An arginine on a surface loop is the landmark of this site on a GNAT family acetyltransferase from Streptococcus. A 67-residue minibinder meets it with salt bridges, a backbone hydrogen bond and an aromatic ring.

Target sequence: MIRLAERRDLSAIEKLLREISQVHHEVRPDLFKPASLKFSLEDLVELLGNPRKPIFVYEEEGKVLGHLFLEFKVSDNSVRYPKKSLYIEDLCLAQEARHQGIGQKLLQFAEKYGRDHGAYNVTLNVWHANQNAYHFYDKAGFTPQQIQMEKIL

Starting binder: GPELFSLQEILDPFKGQAQEVEFENHLIFIMRDKSAFVYERNEKGEFRKVKASPEIEEVVRKVLESQ

Folding the sequences together gives this model.
């Protein structure tokens, strides 16, 4: 089942964050440190309970098999209409849970959550070198909103 | 930090996920793992996330003992 993350989930969430960090290191070792954390345990404790940045877990039989980090954003500037977006900061599955269906369930949950809270769209960033993630979102109907181009010198 | 939330913003993610308790100018959400999130209301009706004071920890303990 998918539920709001609790303090008891933080060690499992930390493990998943290290796993995805290692994936990024493997596809772009020039840019990503190996198995690092973008959130310390203290950061995660502070982040829990922020209603604009909810964290969900996919749990089955007492085991956390995935997490979903969301953030509500509103663009309001001189050149863009204000739109409420639901941003996927991180969607990660445990290695043993990378079968068909769980990632789609988390993504469908994010879409419903966004609709229920008046979001215009769901957005995310994917590193192009991570072709598995790119393909997953492409098959789910995501299309590029913008592209950050790189030329190594 | 000093991030401020509306009442609706803090209620929405906890719906069906926590027990809600009011104490003075605070809203308290007690999770199934018995941890709690605490929000302090200002005079404008806006909320900020705060750490539980010893007094609030006692309120949480009493609520849990009543179950």
């Amino acid at each position: 089942m998918i539920r709001l993350a609790e303090r008891r989930d933080l060690s499992a969430i930390e493990k998943l964050l290290r796993e995805i960090s290692q994936v990024h290191h493997e596809v772009r070792p020039d840019l990503f440190k190996p198995a690092s954390l973008k959130f310390s345990l203290e950061d995660l404790v502070e982040l829990l309970g922020n209603p604009r940045k909810p964290i969900f877990v996919y749990e089955e039989e007492g085991k956390v098999l995935g997490h979903l980090f969301l953030e509500f954003k509103v663009s309001d500037n001189s050149v863009r209409y204000p739109k409420k977006s639901l941003y996927i900061e991180d969607l990660c599955l445990a290695q043993e849970a990378r079968h068909q269906g769980i990632g789609q369930k988390l993504l469908q949950f994010a879409e419903k959550y966004g609709r229920d809270h008046g979001a215009y769209n769901v957005t995310l960033n994917v590193w192009h070198a991570n072709q598995n993630a790119y393909h997953f979102y492409d098959k789910a109907g995501f299309t590029p909103q913008q592209i950050q181009m790189e030329k190594i010198l | 930090g000093p991030e401020l939330f509306s009442l609706q913003e803090i209620l929405d993610p906890f719906k069906g996920q926590a027990q809600e308790v009011e104490f003075e100018n605070h809203l308290i959400f007690i999770m199934r793992d018995k941890s709690a999130f605490v929000y302090e209301r200002n005079e404008k009706g806006e909320f900020r996330k705060v750490k539980a004071s010893p007094e609030i920890e006692e309120v949480v303990r009493k609520v849990l003992e009543s179950q």

The structures here are computed rather than measured, so every effect on binding is a prediction too.

That arginine is the target's Arg52, part of a loop that also includes Leu48, Gly49, Asn50 and Pro51. The binder approaches this loop with its N-terminal segment, first helix and last two strands. It also covers target Leu4 through Arg8, where a strand turns into a helix, and reaches target His117. Each variant is made from the running best, which at first is the starting design.

## Variant 1: Q17M

Predicted affinity is lower with Q17M. In a binder loop, Gln17 rests against target Leu4 and hydrogen-bonds to its backbone. Methionine lacks the amide for that bond and lies against target Arg3 instead. Elsewhere, binder Pro13 gains contact with target Leu4 and binder Ser35 leaves target Arg7, but the missing hydrogen bond seems the likeliest cost.

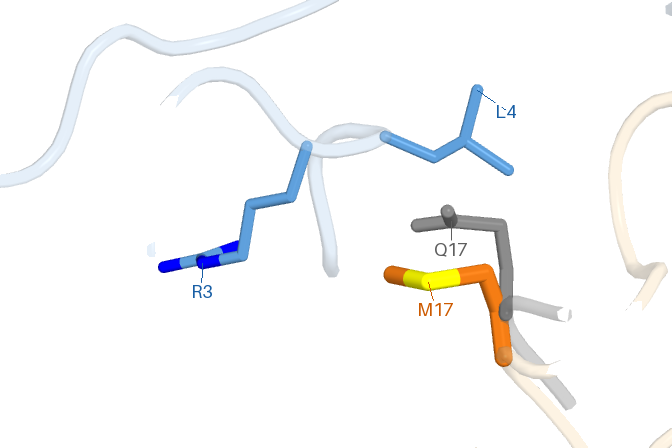
Q17M beside target Arg3 and Leu4, with the old side chain in gray, the new one in orange and target residues in blue. Each close-up shows one of several predicted models, with close polar atoms joined by dashes; the text follows the consensus of the predictions, so the two can differ.

## Variant 2: D12E

D12E leaves predicted affinity about the same. From the binder's first helix, either acid leans on target His117, so the extra methylene appears to add little. The starting design remains the running best.

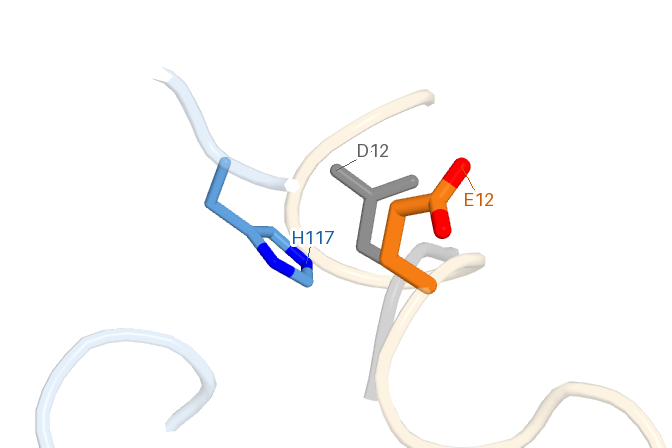
D12E next to target His117.

## Variant 3: K49R

K49R is predicted to have little effect on binding. Lys49, on the binder's fourth strand, hydrogen-bonds to the backbone of target Val45, Glu46 and Leu48. Arginine keeps only the bond to Glu46 but settles against target Gly49, apparently an even trade.

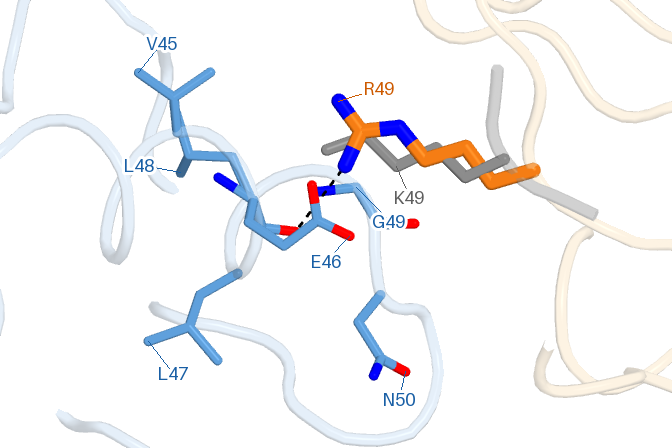
K49R with the target stretch from Val45 to Asn50.

## Variant 4: D33E

With D33E, predicted affinity decreases. The binder's loop residue Asp33 hydrogen-bonds to the backbone of target Arg7 and Arg8, while its own backbone bonds to target Glu6. Glutamate gives these up for a salt bridge to Arg8, and binder Ser35 shifts from Arg7 to Glu6. Backbone NH groups at the start of a helix are natural partners for a carboxylate, and the longer side chain probably overshoots them.

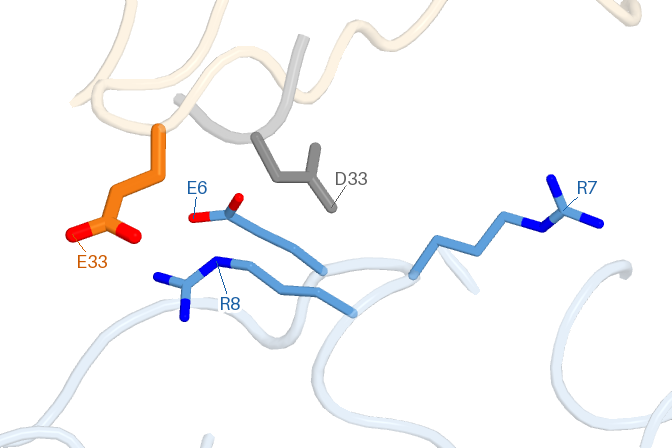
D33E with target Glu6, Arg7 and Arg8.

## Variant 5: G1E

Predicted affinity is essentially unchanged by G1E. Neither glycine nor glutamate makes lasting contact with the target from the binder's N-terminus, so the new charge has no evident partner.

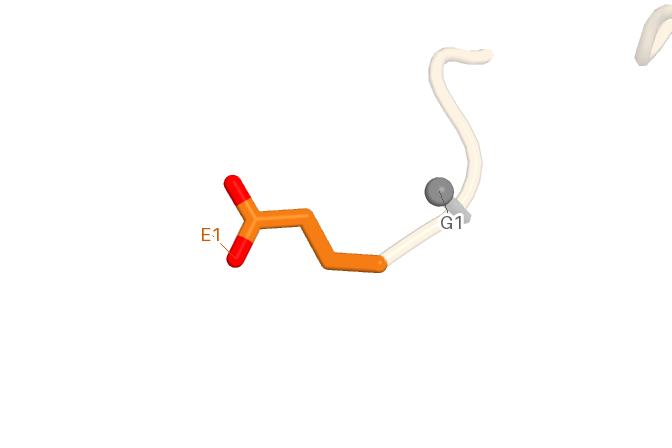
G1E, with no target residue near enough to be drawn.

## Variant 6: M31R

M31R is predicted to diminish binding sharply. Met31, on the binder's second strand, simply lies against target Glu6. Arginine adds a salt bridge to Glu6, contact with target Leu4, and hydrogen bonds to the backbone of target Leu4 and Ala5, while binder Lys49 loses its bond to target Leu48. These contacts do not explain so large a drop. One possibility is that a bigger, more polar group is costly to accommodate here.

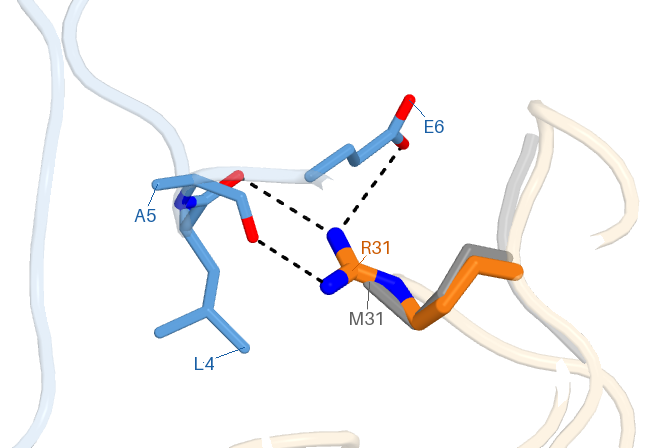
M31R alongside target Leu4, Ala5 and Glu6.

## Variant 7: F37W

Predicted affinity decreases with F37W. On the binder's third strand, Phe37 covers target Leu48 and Gly49. Tryptophan keeps those contacts and extends to target Arg7, so no lost interaction accounts for the result. The larger ring may be an awkward fit.

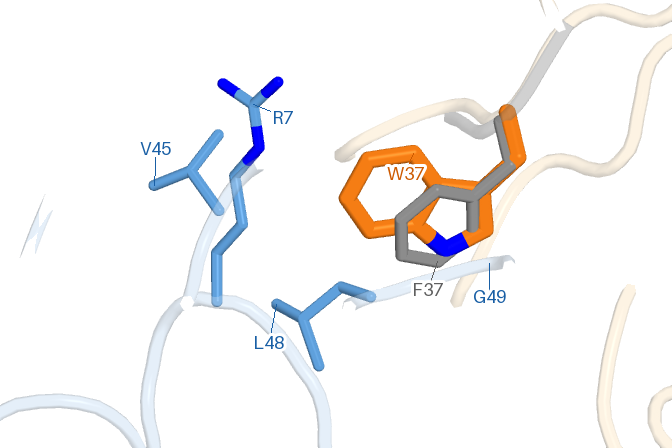
F37W among target Arg7, Val45, Leu48 and Gly49.

## Variant 8: I10L

I10L makes no appreciable difference to predicted affinity. Ile10, in the binder's first helix, only grazes target Pro51. Leucine sits more fully against that ring, but the closer contact brings no clear benefit, and the mutation is not kept.

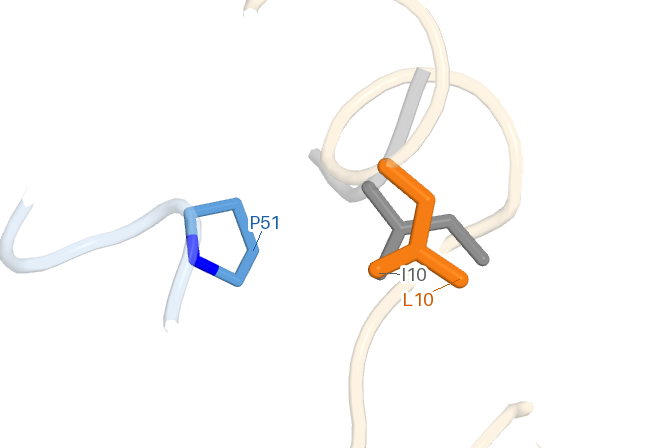
I10L near target Pro51.

## Variant 9: M31Y

Predicted affinity is far lower with M31Y. Where the binder's methionine rests on target Glu6, the tyrosine variant cannot be placed reliably, so its contacts are unknown. Taken with M31R, it suggests that this position has little tolerance for bulkier, more polar side chains.

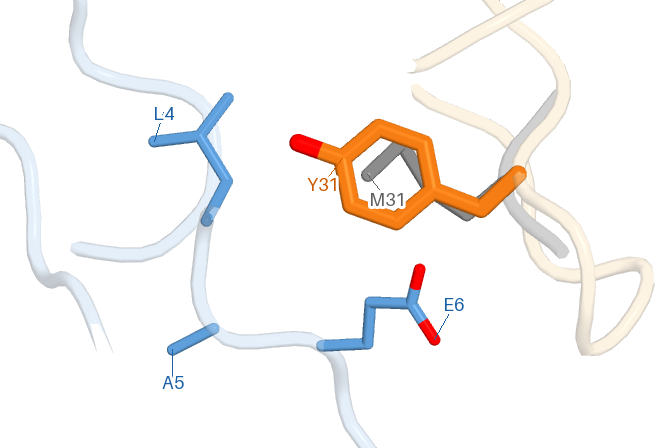
M31Y with target Leu4, Ala5 and Glu6.

## Variant 10: L4E

With L4E, predicted affinity holds steady. The binder's own Leu4, in its N-terminal loop, hydrogen-bonds to target Arg52 through the backbone, and glutamate does the same without forming a salt bridge. Binder Phe5 loses touch with target Asn50 at no evident cost.

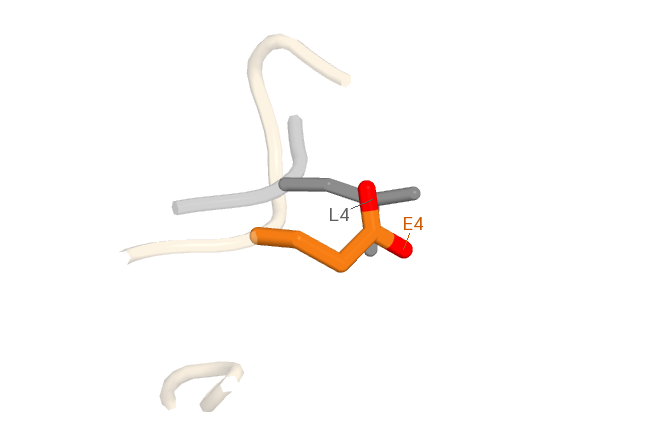
L4E, with no target residue close enough to appear.

## Variant 11: F37N

F37N is predicted to leave binding much as it was. Asparagine only brushes target Leu48 and Gly49, which the phenylalanine covered, and binder Lys49 loses its bond to the backbone of target Glu46. The ring therefore seems dispensable: position 37 tolerates this smaller residue better than it does tryptophan.

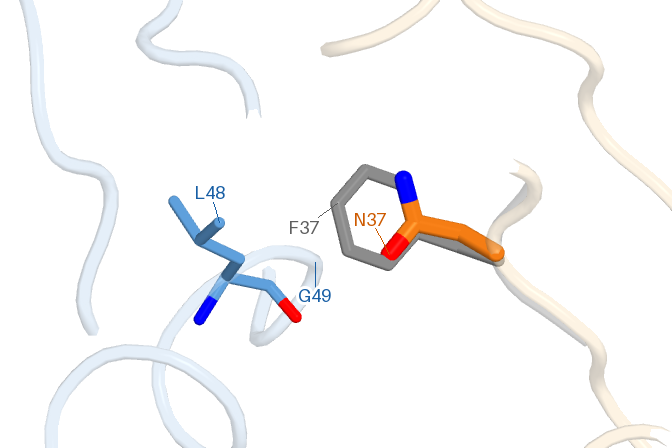
F37N beside target Leu48 and Gly49.

## Variant 12: R32S

R32S is predicted to boost binding. In the binder loop that also holds Asp33, Arg32 makes only glancing contact with target Glu6. Serine hydrogen-bonds to both Glu6 and target Arg8. Farther away, binder Pro13 gains contact with target Leu4, and binder Gln17 with target Arg3.

A hydroxyl can both donate and accept hydrogen bonds, which plausibly suits a spot between an acid and a base. Removing a positive charge near Arg8 may also help. This variant becomes the running best, and R32S is carried forward.

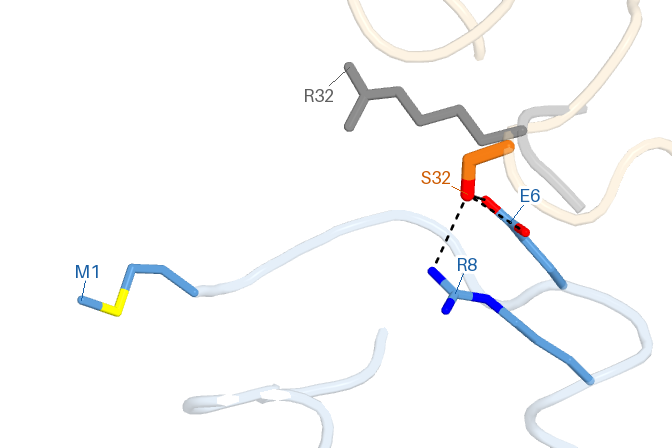
R32S with target Met1, Glu6 and Arg8.

## Variant 13: I10L

Added to the R32S design, I10L again leaves predicted affinity about level. Leucine turns a marginal contact with target Pro51 into a fuller one, as before, and binder Lys49 picks up a bond to the backbone of target Val45. Neither seems to matter much, and Ile10 stays.

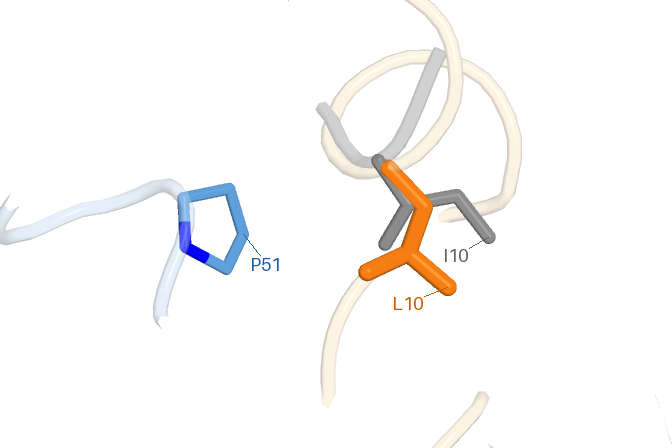
I10L and target Pro51.

## Variant 14: D12W

Predicted affinity hardly moves with D12W. In the running best, binder Asp12 hydrogen-bonds to target His117. Tryptophan also bonds to it and lays its ring against both His117 and target Tyr113. With aspartate, glutamate and tryptophan faring alike, this patch appears to offer little reward for extra surface.

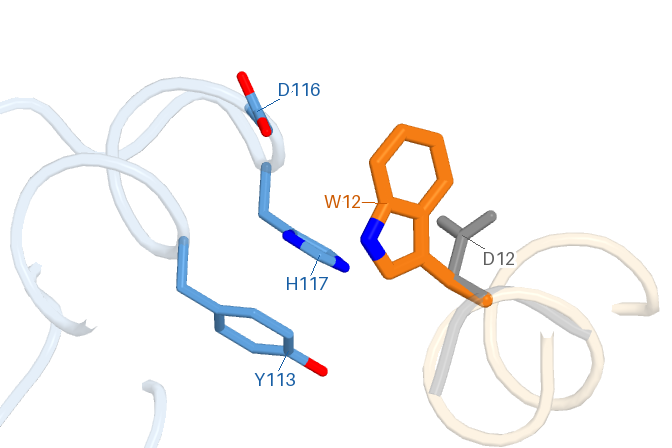
D12W near target Tyr113, Asp116 and His117.

## Variant 15: S35T

S35T is predicted to be roughly neutral for binding. Serine and threonine both touch target Arg7 from the binder's third strand, so the added methyl group finds no new partner. Binder Asp12 also settles against target His117, without apparent benefit.

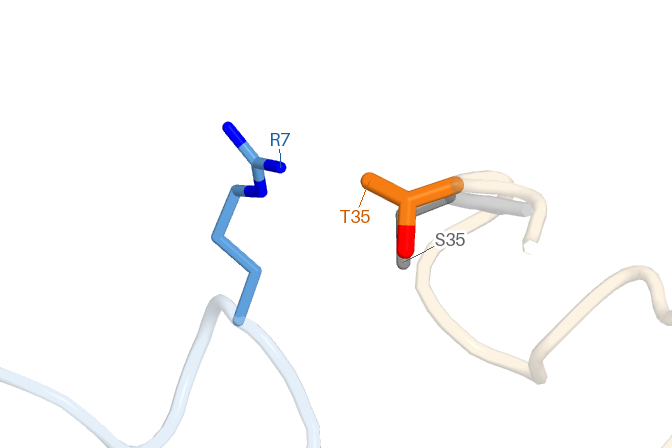
S35T next to target Arg7.

## Variant 16: P13Y

Predicted affinity increases greatly with P13Y. Pro13, in the binder's first helix, touches target Leu4 and Pro51. Tyrosine keeps both, extends across target Gly49, Asn50 and Pro54, and hydrogen-bonds to the backbone of Gly49. Some nearby contacts lapse: binder Glu9 with target Pro51, binder Phe14 with target Leu4, and binder Gln17 with target Arg3.

Aromatic rings pair well with prolines, and tyrosine probably fills space that the small proline left open, with its hydroxyl anchoring the far end. Taking proline out of a helix might contribute as well. P13Y joins R32S in the running best.

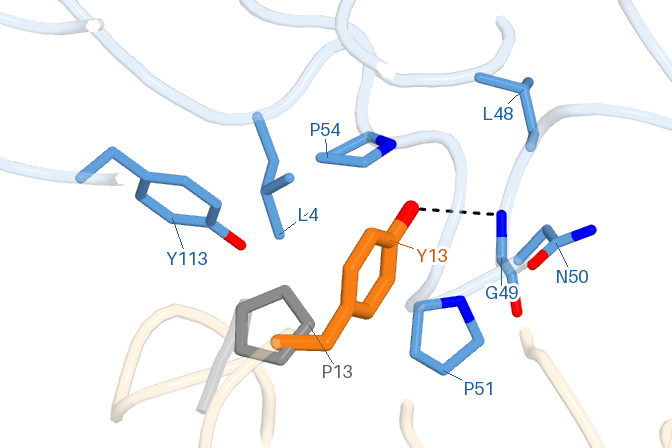
P13Y among target Leu4, Gly49, Asn50, Pro51 and Pro54.

## Variant 17: L4P

L4P yields about the same predicted affinity as the running best. The backbone hydrogen bond to target Arg52 survives, which makes sense because proline still has a carbonyl to offer. Binder Glu3 and Phe5 both lose their hold on target Asn50, suggesting that those contacts are minor.

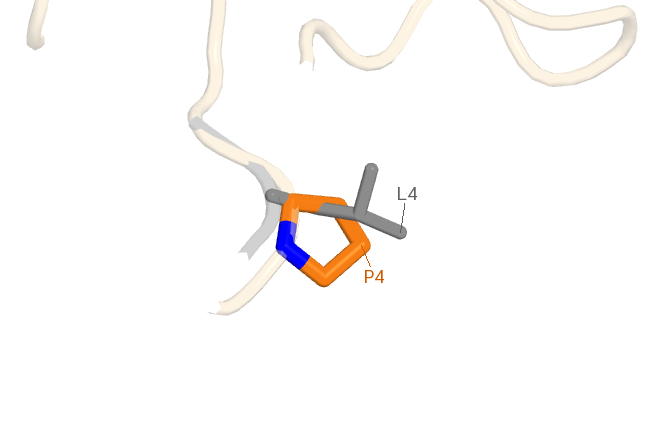
L4P, with no target residue within drawing range.

## Variant 18: L4M

Predicted affinity is similarly unchanged with L4M. Methionine preserves the backbone bond to target Arg52, as leucine, glutamate and proline do. Binder position 4 seems to contribute through its main chain alone, and Leu4 is retained.

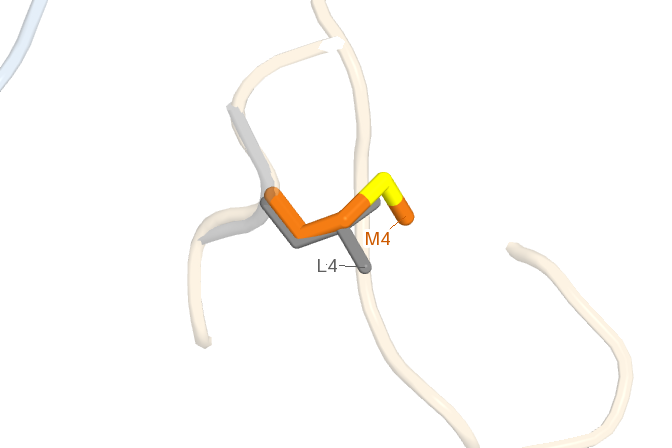
L4M, with no target residue near enough to show.

## Variant 19: D33N

D33N is predicted to diminish binding. Asparagine removes a negative charge close to target Glu6 and hydrogen-bonds to that residue. However, the bonds to the backbone of target Arg7 and Arg8 disappear, as does the bond from this position's own backbone to Glu6. Binder Met31 and Ser32 also let go of Glu6, and binder Gln17 loses its bond to target Leu4.

Together with D33E, this suggests that the start of the target helix needs both the length and the charge of aspartate, even with another acid close by. Asp33 stays.

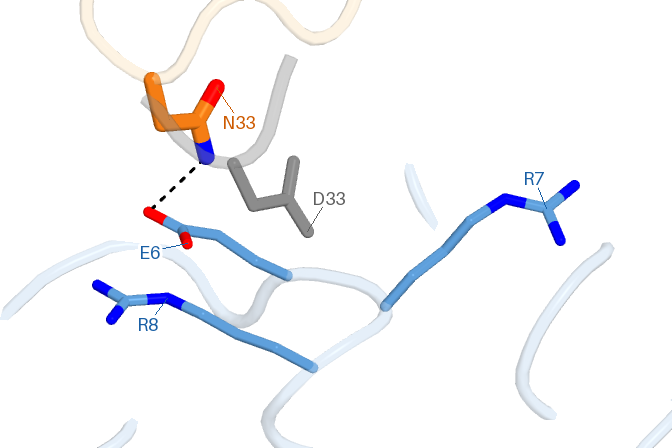
D33N with target Glu6, Arg7 and Arg8.

## What this target wants

The best design overall is R32S/P13Y, and its predicted affinity is far higher than that of the starting binder.

Final binder: GPELFSLQEILDYFKGQAQEVEFENHLIFIMSDKSAFVYERNEKGEFRKVKASPEIEEVVRKVLESQ

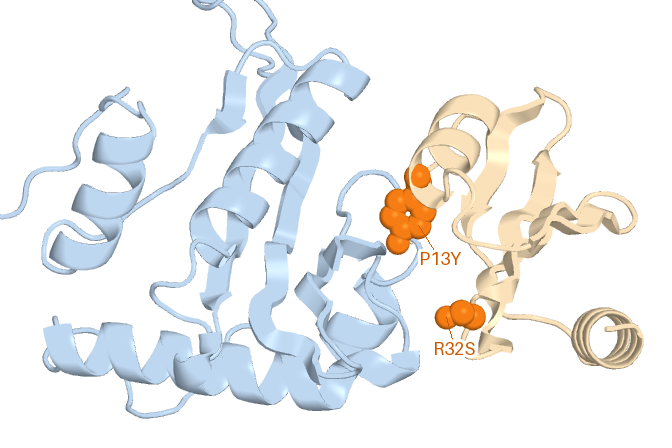
The final complex, with the target in pale blue, the binder in pale orange and the side chains changed by R32S/P13Y as orange spheres.

The predictions favor a tyrosine at binder position 13, where its ring spans target Leu4, Pro51 and Pro54 and its hydroxyl reaches the backbone of Gly49. Opposite target Glu6 through Arg8, they favor methionine at binder position 31, a small hydrogen-bonding serine at 32 and aspartate at 33. Glutamine is preferred to methionine at 17. A theme links the binder's Tyr13, Gln17 and Asp33: each places a polar group on the target's backbone.

Binder Glu3, Phe5 and Glu9 surround target Arg52, and binder Tyr39 bonds to the backbone of target Gly49, but none was mutated, so their importance is untested. Lysine and arginine serve about equally at binder position 49, and the mutations tried at 1, 4, 10, 12 and 35 make little predicted difference.

The predictions argue against arginine or tyrosine at binder position 31 above all, and also against tryptophan at 37, losing the amide at 17, and lengthening or neutralizing Asp33. New salt bridges and extra contact area are unreliable guides at this site, where the modeled gains come from side chains whose size and hydrogen-bonding groups appear to match the local surface.